# Recognition of a bacterial SCP2 domain by a nanobody

The target is a bacterial SCP2 domain-containing protein, possibly represented here by a single domain. Its binding site is a largely helical surface, bordered by loops, where hydrophobic side chains mingle with polar amides. The binder is a nanobody of 114 residues.

Target sequence: MYENAKQVFEEKIATKIKTDPSKAKAIGALVVFHITGAQQGDWTLDCSKEPAILAEGGTEGAKVEVTMSEEDFVKLANGGLNPQMAFLGGKLKVKGDMGLAIKLGQILT

Starting nanobody: QVQLVETGGGLVQPGGSLRLSCTASGFIVSSYSTTWYRQAPGKQRELVAVITPSDSETNYTDSVRGRFTISRDNTKNMVYLQMNSLKPEDTAVYYCNVGNNDSWGQGTQVTVSS

In silico complex, binder last:
Amino acid sequence: MYENAKQVFEEKIATKIKTDPSKAKAIGALVVFHITGAQQGDWTLDCSKEPAILAEGGTEGAKVEVTMSEEDFVKLANGGLNPQMAFLGGKLKVKGDMGLAIKLGQILT
Amino acid sequence: QVQLVETGGGLVQPGGSLRLSCTASGFIVSSYSTTWYRQAPGKQRELVAVITPSDSETNYTDSVRGRFTISRDNTKNMVYLQMNSLKPEDTAVYYCNVGNNDSWGQGTQVTVSS
Repeated sequence: MYENAKQVFEEKIATKIKTDPSKAKAIGALVVFHITGAQQGDWTLDCSKEPAILAEGGTEGAKVEVTMSEEDFVKLANGGLNPQMAFLGGKLKVKGDMGLAIKLGQILT
Repeated sequence: QVQLVETGGGLVQPGGSLRLSCTASGFIVSSYSTTWYRQAPGKQRELVAVITPSDSETNYTDSVRGRFTISRDNTKNMVYLQMNSLKPEDTAVYYCNVGNNDSWGQGTQVTVSS
């Protein structure tokens, strides 16, 4: 079980893009995550590169921006929150290309 | 490979009803979430409704809440979208997706016009 957003990015997501690069390649674009809460922070996943590049910090020009609280983001990564339910319930907010956001779900879960 | 087939679309008048069906081969639909999306010409694909596996929790986008009902028939391995009180703004191609899969079917056209 992951305990914080940094673990999710550096362990779960980093591992997924290494072991199954086809998911990141299918996105093919720059993605920014805005994690809110007490330990708020932005993360960038640049799927326009091969291999995809994950970095702490935000950037301009992302095709998709995803906003979640750290608590909900960690629940999602641990299998305790369905991403479509989170979206419809307002816990997961998407700005930009929805088609690419749908593909992100395969990396996040 | 998952194969998804959407059926049940058609032309209806405002206030009418349609029932869409999602048939998934290669998956047991009760083991995965199923989501209905729709896409109108020139617009982005939008999430319409979701049903979760096992506990069958559902949720809907606000514009269809109270009018659309997503359901699952485990004996037929099918998911449905019952659409009542249809409005012209519901006109779109409707797609189902099982298990957050990046493979999409052809969709089924729903046209609401007087």

Residues are numbered sequentially along each chain, not by an antibody scheme. All structures and outcomes described here come from computation, not from experiment.

At the outset, the nanobody's first complementarity-determining region (CDR1) lies by target Gln84, CDR2 covers target Met85 and Leu88, and CDR3 reaches target Gln84 and Gln106. Framework residues also take part. Each candidate is built from and compared with the template, the best design so far.

## The CDRs around target Gln84 and Met85

Candidate 1 changes binder Ser33 to Gln and Asn59 to His. Ser33, in CDR1, only grazes target Asn82 and Gln84, while Asn59, in CDR2, rests on target Met85 and Leu88. The pair is predicted to be strongly deleterious. No reliable bound arrangement emerges, so the new contacts are unknown; either larger side chain might crowd the interface.

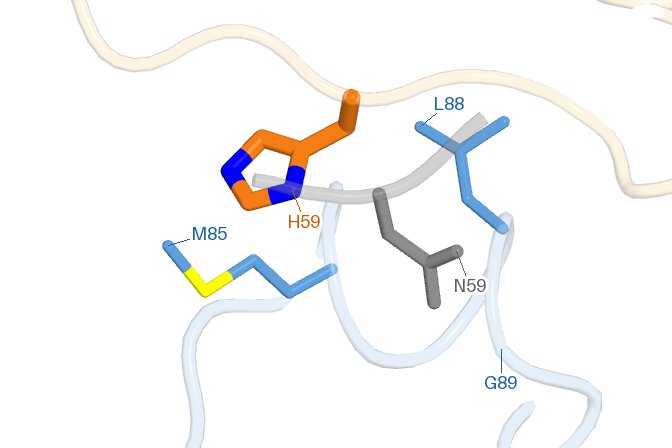
Asn59 to His beside target Met85, Leu88 and Gly89, with the old side chain gray, the new one orange and target residues blue. Dashes in these pictures mark polar contacts in a single prediction; a bond that most other predictions lack is treated as absent in the text.

In candidate 2, the substitutions are Thr52 to Tyr and Asn100 to His. Thr52 of CDR2 lies against target Asn82 and Met85. Asn100 of CDR3 hydrogen-bonds to target Gln84 and, through its backbone, to target Gln106. This design ranks far lower and cannot be placed with confidence. Tyrosine may be too bulky, or histidine may replace the amide poorly.

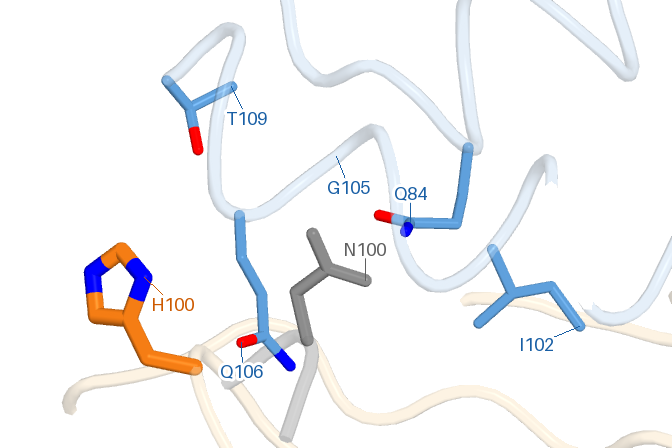
Asn100 to His, overlaid on the template's pose, near target Gln84, Ile102 and Gln106.

Candidate 3 converts Thr35 to Asp and Thr52 to Val. The first threonine, in CDR1, touches target Gln84, and the second target Asn82 and Met85. Together the changes are predicted to be very harmful, leaving the binding mode uncertain. Valine is close to threonine in shape, so burying aspartate's charge is a plausible cause, though neither substitution is tested alone.

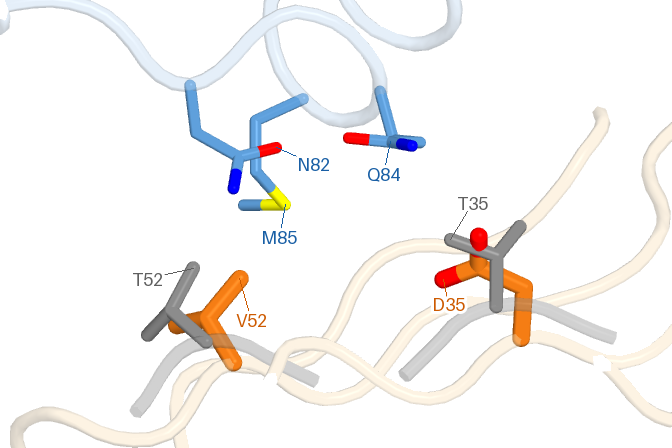
Thr52 to Val and Thr35 to Asp, with target Asn82, Gln84 and Met85.

Neighbors in CDR2 change in candidate 4: Thr58 to Met and Asn59 to Met. Thr58 merely brushes target Met85, whereas Asn59 sits against it and target Leu88. The nanobody is predicted to bind much more weakly, with no dependable orientation. Offering flexible hydrophobic chains to this hydrophobic patch is apparently not enough.

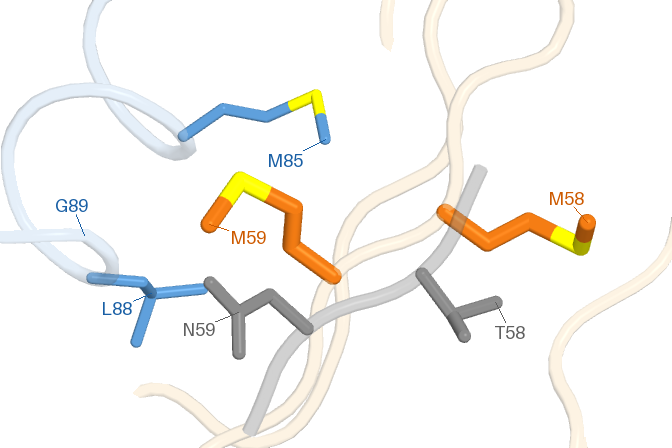
Asn59 to Met and Thr58 to Met, with target Met85, Leu88 and Gly89.

Candidate 5 combines Val50 to Ile in CDR2 with Asp102 to Leu in CDR3. The valine contacts target Gln84, Met85 and Leu88, and the aspartate target Gln106. The combination is predicted to be severely damaging, and no trustworthy complex results. Surrounded as it is, position 50 may lack room for another carbon.

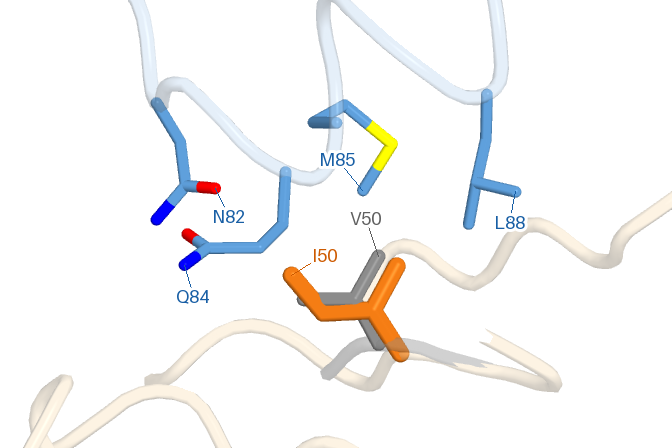
Val50 to Ile among target Asn82, Gln84, Met85 and Leu88.

Asn59 to Leu and Asn101 to Ser make up candidate 6. Asn59 leans on target Met85 and Leu88, while Asn101 of CDR3 scarcely reaches target Gln106. The candidate ranks much lower. Its placement is too uncertain to show why, although leucine's similarity to asparagine in size argues against bulk alone.

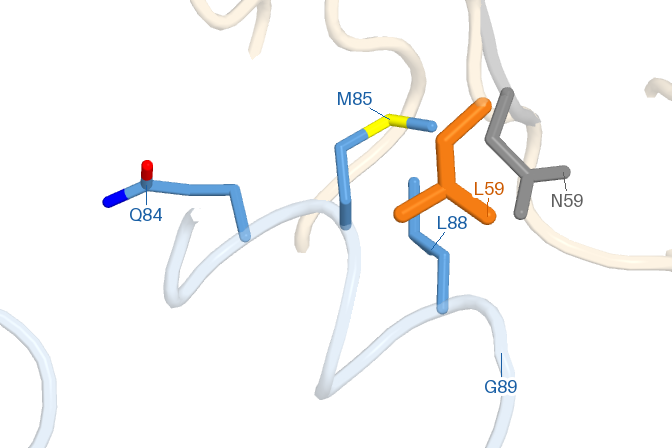
Asn59 to Leu, superimposed on the template's pose, near target Met85 and Leu88.

Candidate 7 pairs Thr35 to Asp with Asn59 to Ser, replacing the threonine against target Gln84 and the asparagine against target Met85 and Leu88. It is predicted to be highly deleterious and has no well-defined binding mode. The aspartate it shares with candidate 3 adds to the suspicion that position 35 accommodates charge poorly.

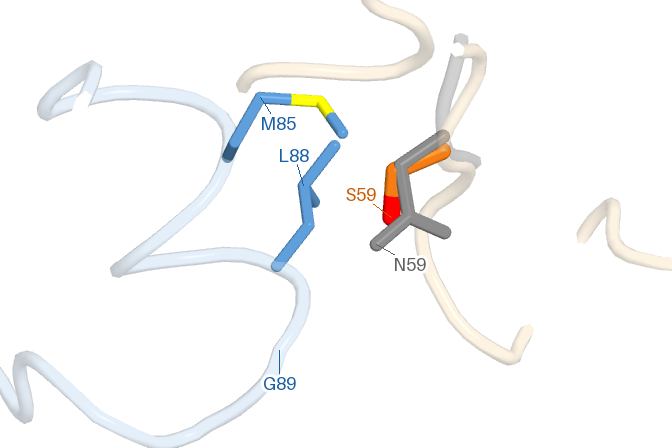
Asn59 to Ser beside target Met85, Leu88 and Gly89.

Aromatic rings enter in candidate 8, through Asn59 to Phe and Asp102 to Tyr. Asn59 meets target Met85 and Leu88, and Asp102 meets target Gln106. Binding is predicted to be far weaker, and the starting design remains the template. The rings may be hard to accommodate, but there is no reliable complex to confirm this.

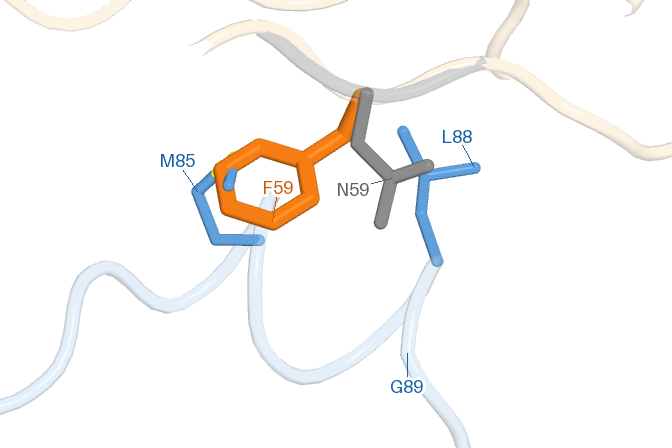
Asn59 to Phe, overlaid on the template's pose, near target Met85 and Leu88.

## CDR1, CDR3 and the surface from target Asn82 to Gln106

Candidate 9 changes Ser33 to Thr and Asn100 to Phe. The serine skims target Asn82 and Gln84; the asparagine hydrogen-bonds to target Gln84 and, by its backbone, to target Gln106. This nanobody is predicted to bind much more tightly and becomes the template.

Thr33 now hydrogen-bonds to target Asn82. Phe100 keeps the backbone bond and spreads over target Pro83, Gln84, Ile102 and Gly105. Binder Gly99 gains a backbone hydrogen bond to target Gln84, while Thr52 loses touch with target Asn82. The ring probably fills space left open by the target's glycine, burying nonpolar surface, but the substitutions share the credit.

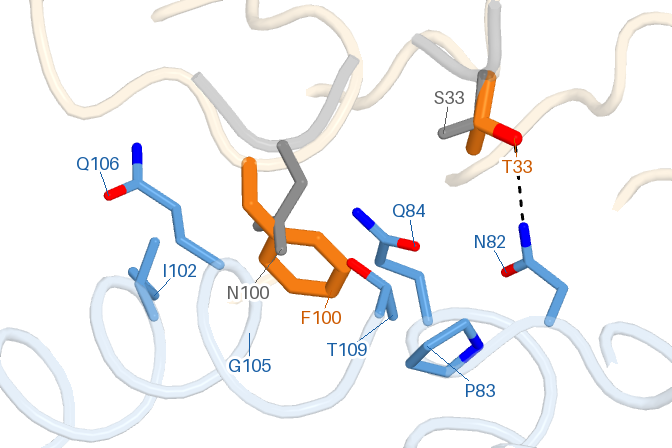
Asn100 to Phe and Ser33 to Thr, with target Asn82, Pro83, Gln84, Ile102, Gly105 and Gln106.

In candidate 10, Thr33 to Pro accompanies Pro53 to Asn. Thr33 holds the hydrogen bond to target Asn82, whereas Pro53 of CDR2 has no persistent target contact. The pair is predicted to be very damaging. Pro33 hardly meets target Asn82, Asn53 finds no steady partner, and Thr35 loses its contact with target Gln84. The missing hydroxyl may matter, as may loop shapes altered by adding and removing proline.

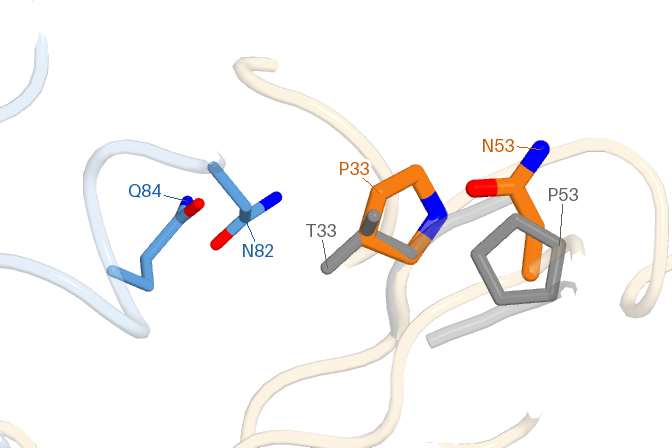
Thr33 to Pro and Pro53 to Asn, with target Asn82 and Gln84.

Candidate 11 takes Tyr32 to Lys and Thr34 to Asn, at CDR1 positions that do not steadily touch the target. The substitutions are predicted to be beneficial, and both enter the template. Neither new residue engages the target consistently, so contacts do not explain the gain; an effect on loop conformation is possible.

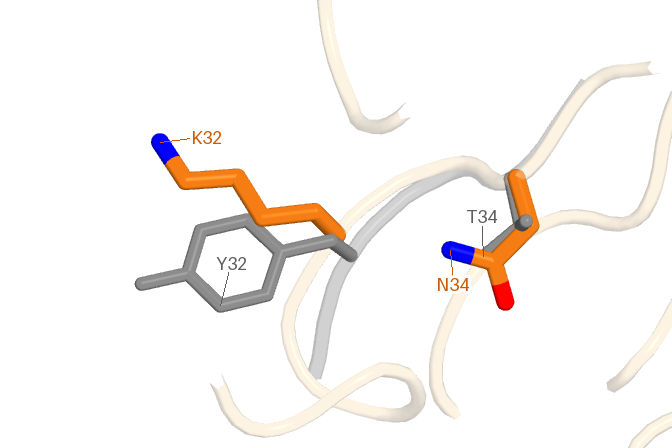
Tyr32 to Lys and Thr34 to Asn, with no target residue close enough to be drawn.

Candidate 12 introduces Thr33 to Asp and returns Phe100 to Asn. The threonine bonds to target Asn82, and the ring covers target Pro83, Gln84 and Gly105. The result ranks far lower. Asp33 still hydrogen-bonds to target Asn82, Asn100 retains the backbone bond to target Gln106, and binder Asp102 gains a bond to that glutamine. However, the ring's packing is gone, as is the bond from binder Gly99 to target Gln84. Polar contacts seem unable to replace the buried surface, though the new charge may also carry a cost.

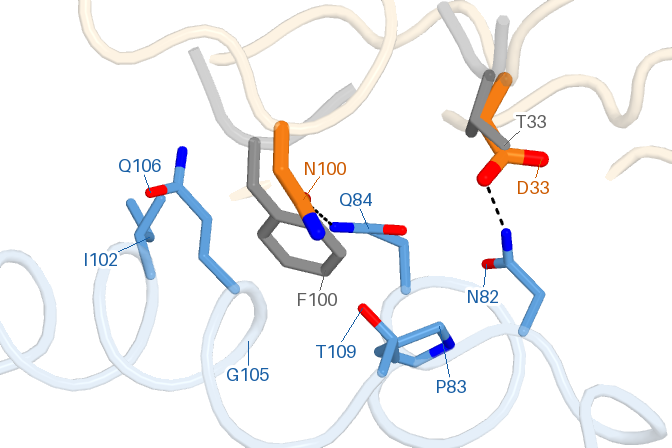
Phe100 to Asn and Thr33 to Asp, with target Asn82, Pro83, Gln84, Gly105 and Gln106.

## CDR2 and the patch at target Met85

Candidate 13 carries Thr52 to Phe and Asn59 to Ile. Both original residues touch target Met85, and Asn59 also touches target Leu88. The changes are predicted to be strongly harmful, and the bound orientation becomes doubtful. As with tyrosine earlier, a ring may be too large for position 52.

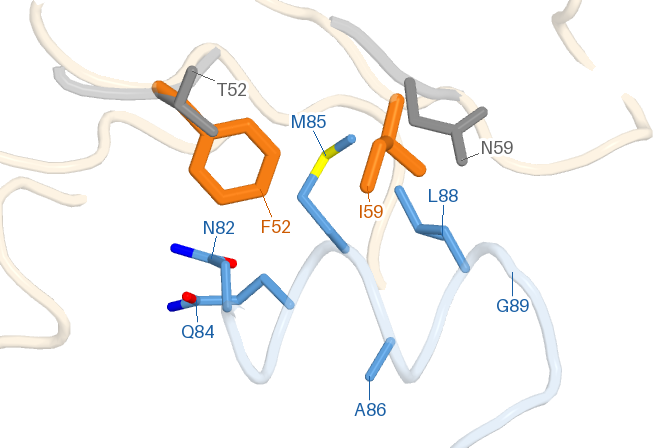
Asn59 to Ile and Thr52 to Phe, laid over the template's pose, near target Asn82, Met85 and Leu88.

Asn59 to Arg joins Asp102 to Leu in candidate 14. Asn59 lies on target Met85 and Leu88, while Asp102 now only brushes target Gln106. The pair is predicted to be roughly neutral, and the template is kept. Arg59 hydrogen-bonds to the backbone of target Met85 and lies along target Met85, Leu88 and Gly89; Leu102 contacts target Lys103 and Gln106. Arginine's nonpolar stem and polar tip may suit this patch, yet the added contacts bring no net gain. Because Leu102 is tolerated here, Ile50 becomes the likelier culprit in candidate 5, albeit on a different template.

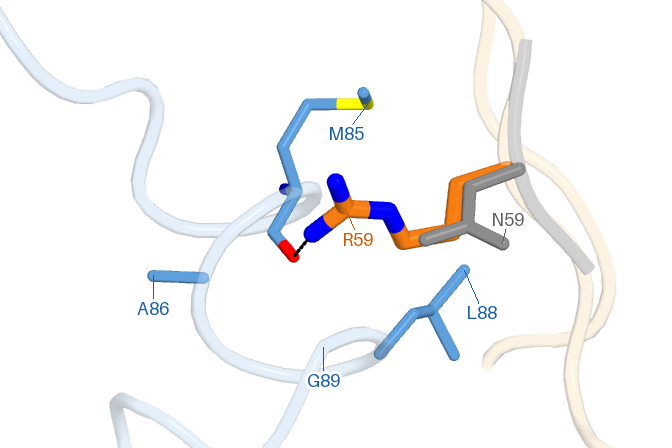
Asn59 to Arg beside target Met85, Ala86, Leu88 and Gly89.

Candidate 15 changes Thr52 to Ser, beside target Met85, and Asn59 to Val, beside target Met85 and Leu88. It is predicted to bind far more weakly. Both new residues keep their predecessors' partners, and framework Tyr37 even gains a hydrogen bond to target Gln84, so the contacts leave the decline unexplained.

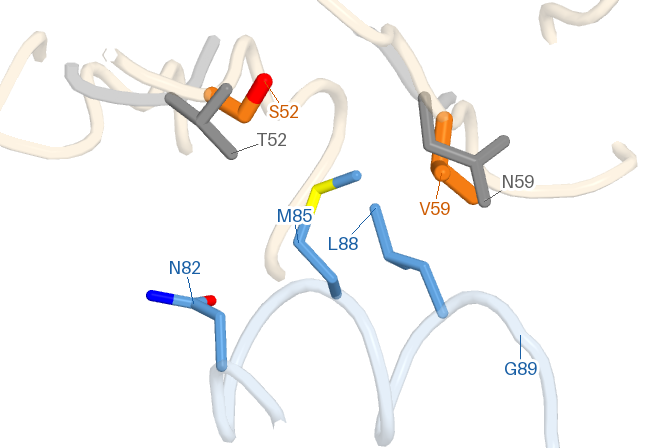
Asn59 to Val and Thr52 to Ser, with target Asn82, Met85 and Leu88.

In candidate 16, Thr52 to Leu comes with binder Gly99 to Asn. The threonine touches target Met85, and the glycine's backbone bonds to target Gln84. The combination is predicted to be advantageous and is carried forward. Leu52 reaches target Asn82 as well as Met85, Asn99 preserves the backbone bond, and Tyr37 hydrogen-bonds to target Gln84. Leucine may fill the space without a ring's bulk, while replacing glycine may stiffen CDR3.

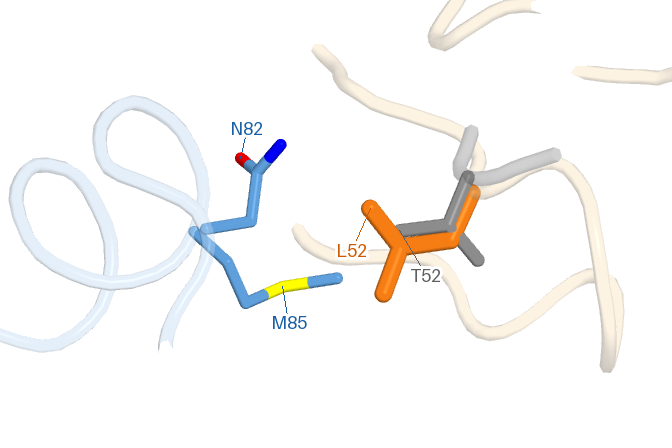
Thr52 to Leu beside target Asn82 and Met85.

## The contacts surrounding target Asn82 and Gln84

Candidate 17 converts Thr33 to Met and Leu52 to Arg. Thr33 hydrogen-bonds to target Asn82, and Leu52 rests against that residue and target Met85. These substitutions are predicted to be severely deleterious, yielding no convincing complex. Methionine lacks the hydroxyl and arginine adds length and charge, so either could disrupt this corner.

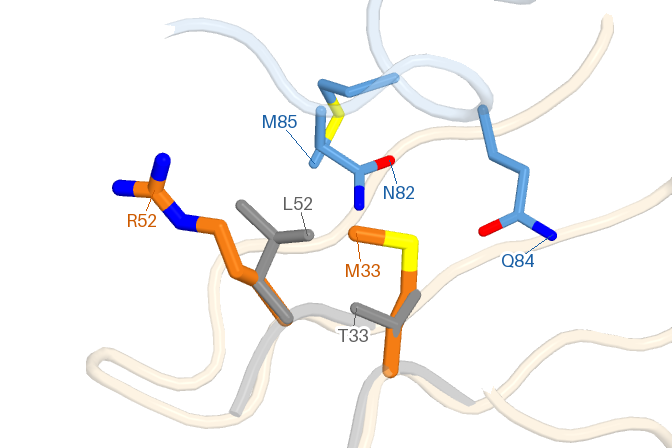
Leu52 to Arg and Thr33 to Met, overlaid on the template's pose, near target Asn82, Gln84 and Met85.

Candidate 18 takes Thr33 to Ser and Leu52 to Thr, restoring the starting residues at those same contacts with target Asn82 and Met85. It ranks lower. Ser33 keeps the hydrogen bond and Thr52 touches both target residues, but Tyr37 loses its bond to target Gln84, and binder Glu57 its contact with target Met85. The larger pair may give a snugger fit that supports neighboring contacts.

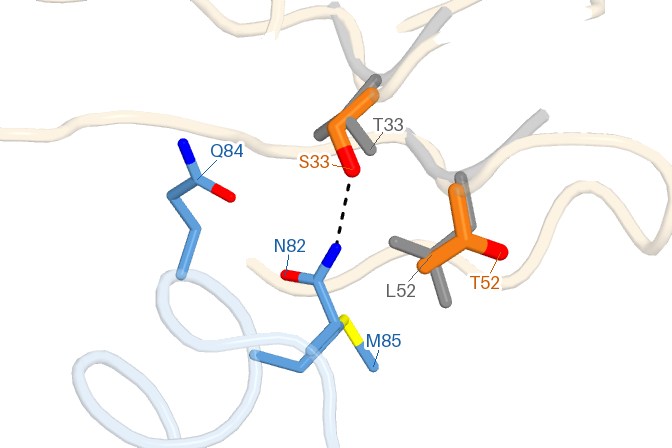
Leu52 to Thr and Thr33 to Ser, with target Asn82, Gln84 and Met85.

Candidate 19 combines Thr35 to Arg with Phe100 to Ser. Thr35 abuts target Gln84, and Phe100 covers target Pro83, Gln84, Ile102 and Gly105. Much weaker binding is predicted, with no secure placement of the nanobody. Serine presumably leaves the ring's space empty, and arginine may not fit at position 35.

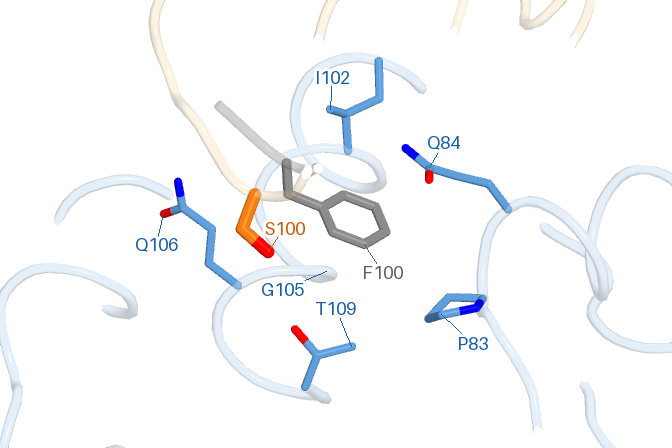
Phe100 to Ser, superimposed on the template's pose, near target Pro83, Gln84, Ile102 and Gly105.

## The interface as a whole

The best design is candidate 16, which ranks far higher than the start and has a confidently predicted interface. It carries Tyr32 to Lys, Ser33 to Thr, Thr34 to Asn, Thr52 to Leu, Gly99 to Asn and Asn100 to Phe.

Final nanobody: QVQLVETGGGLVQPGGSLRLSCTASGFIVSSKTNTWYRQAPGKQRELVAVILPSDSETNYTDSVRGRFTISRDNTKNMVYLQMNSLKPEDTAVYYCNVNFNDSWGQGTQVTVSS

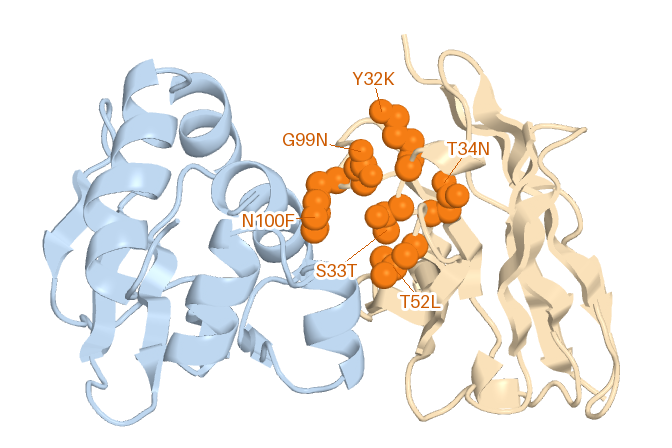
The final complex, with the target pale blue, the binder pale orange and side chains that differ from the start as orange spheres.

The predictions favor fitted hydrophobic packing framed by hydrogen bonds, although paired substitutions make each individual preference an inference. In CDR3, they favor phenylalanine at position 100 over target Pro83, Ile102 and Gly105, with backbone bonds from the loop to target Gln84 and Gln106. Binder position 33 is best served by a small hydroxyl residue facing target Asn82, and position 52 by leucine against target Asn82 and Met85.

The favored interface keeps small, uncharged Thr35 against target Gln84, and Val50 and Asn59 against target Met85 and Leu88. Its framework contacts are never varied: Leu47 meets target Gln84, Phe87 and Leu88; Tyr37 and Trp104 meet target Ile102, with Tyr37 also bonding to target Gln84; and Gln44 bonds to the backbone of target Gly96 and Met98.

The predictions disfavor designs with charge at binder position 35, a small polar residue in place of Phe100, no hydroxyl at 33, or a ring or arginine at 52. At position 59, arginine is the only replacement found in a tolerated candidate; every design with a hydrophobic residue there ranks far lower, despite the nonpolar surface opposite.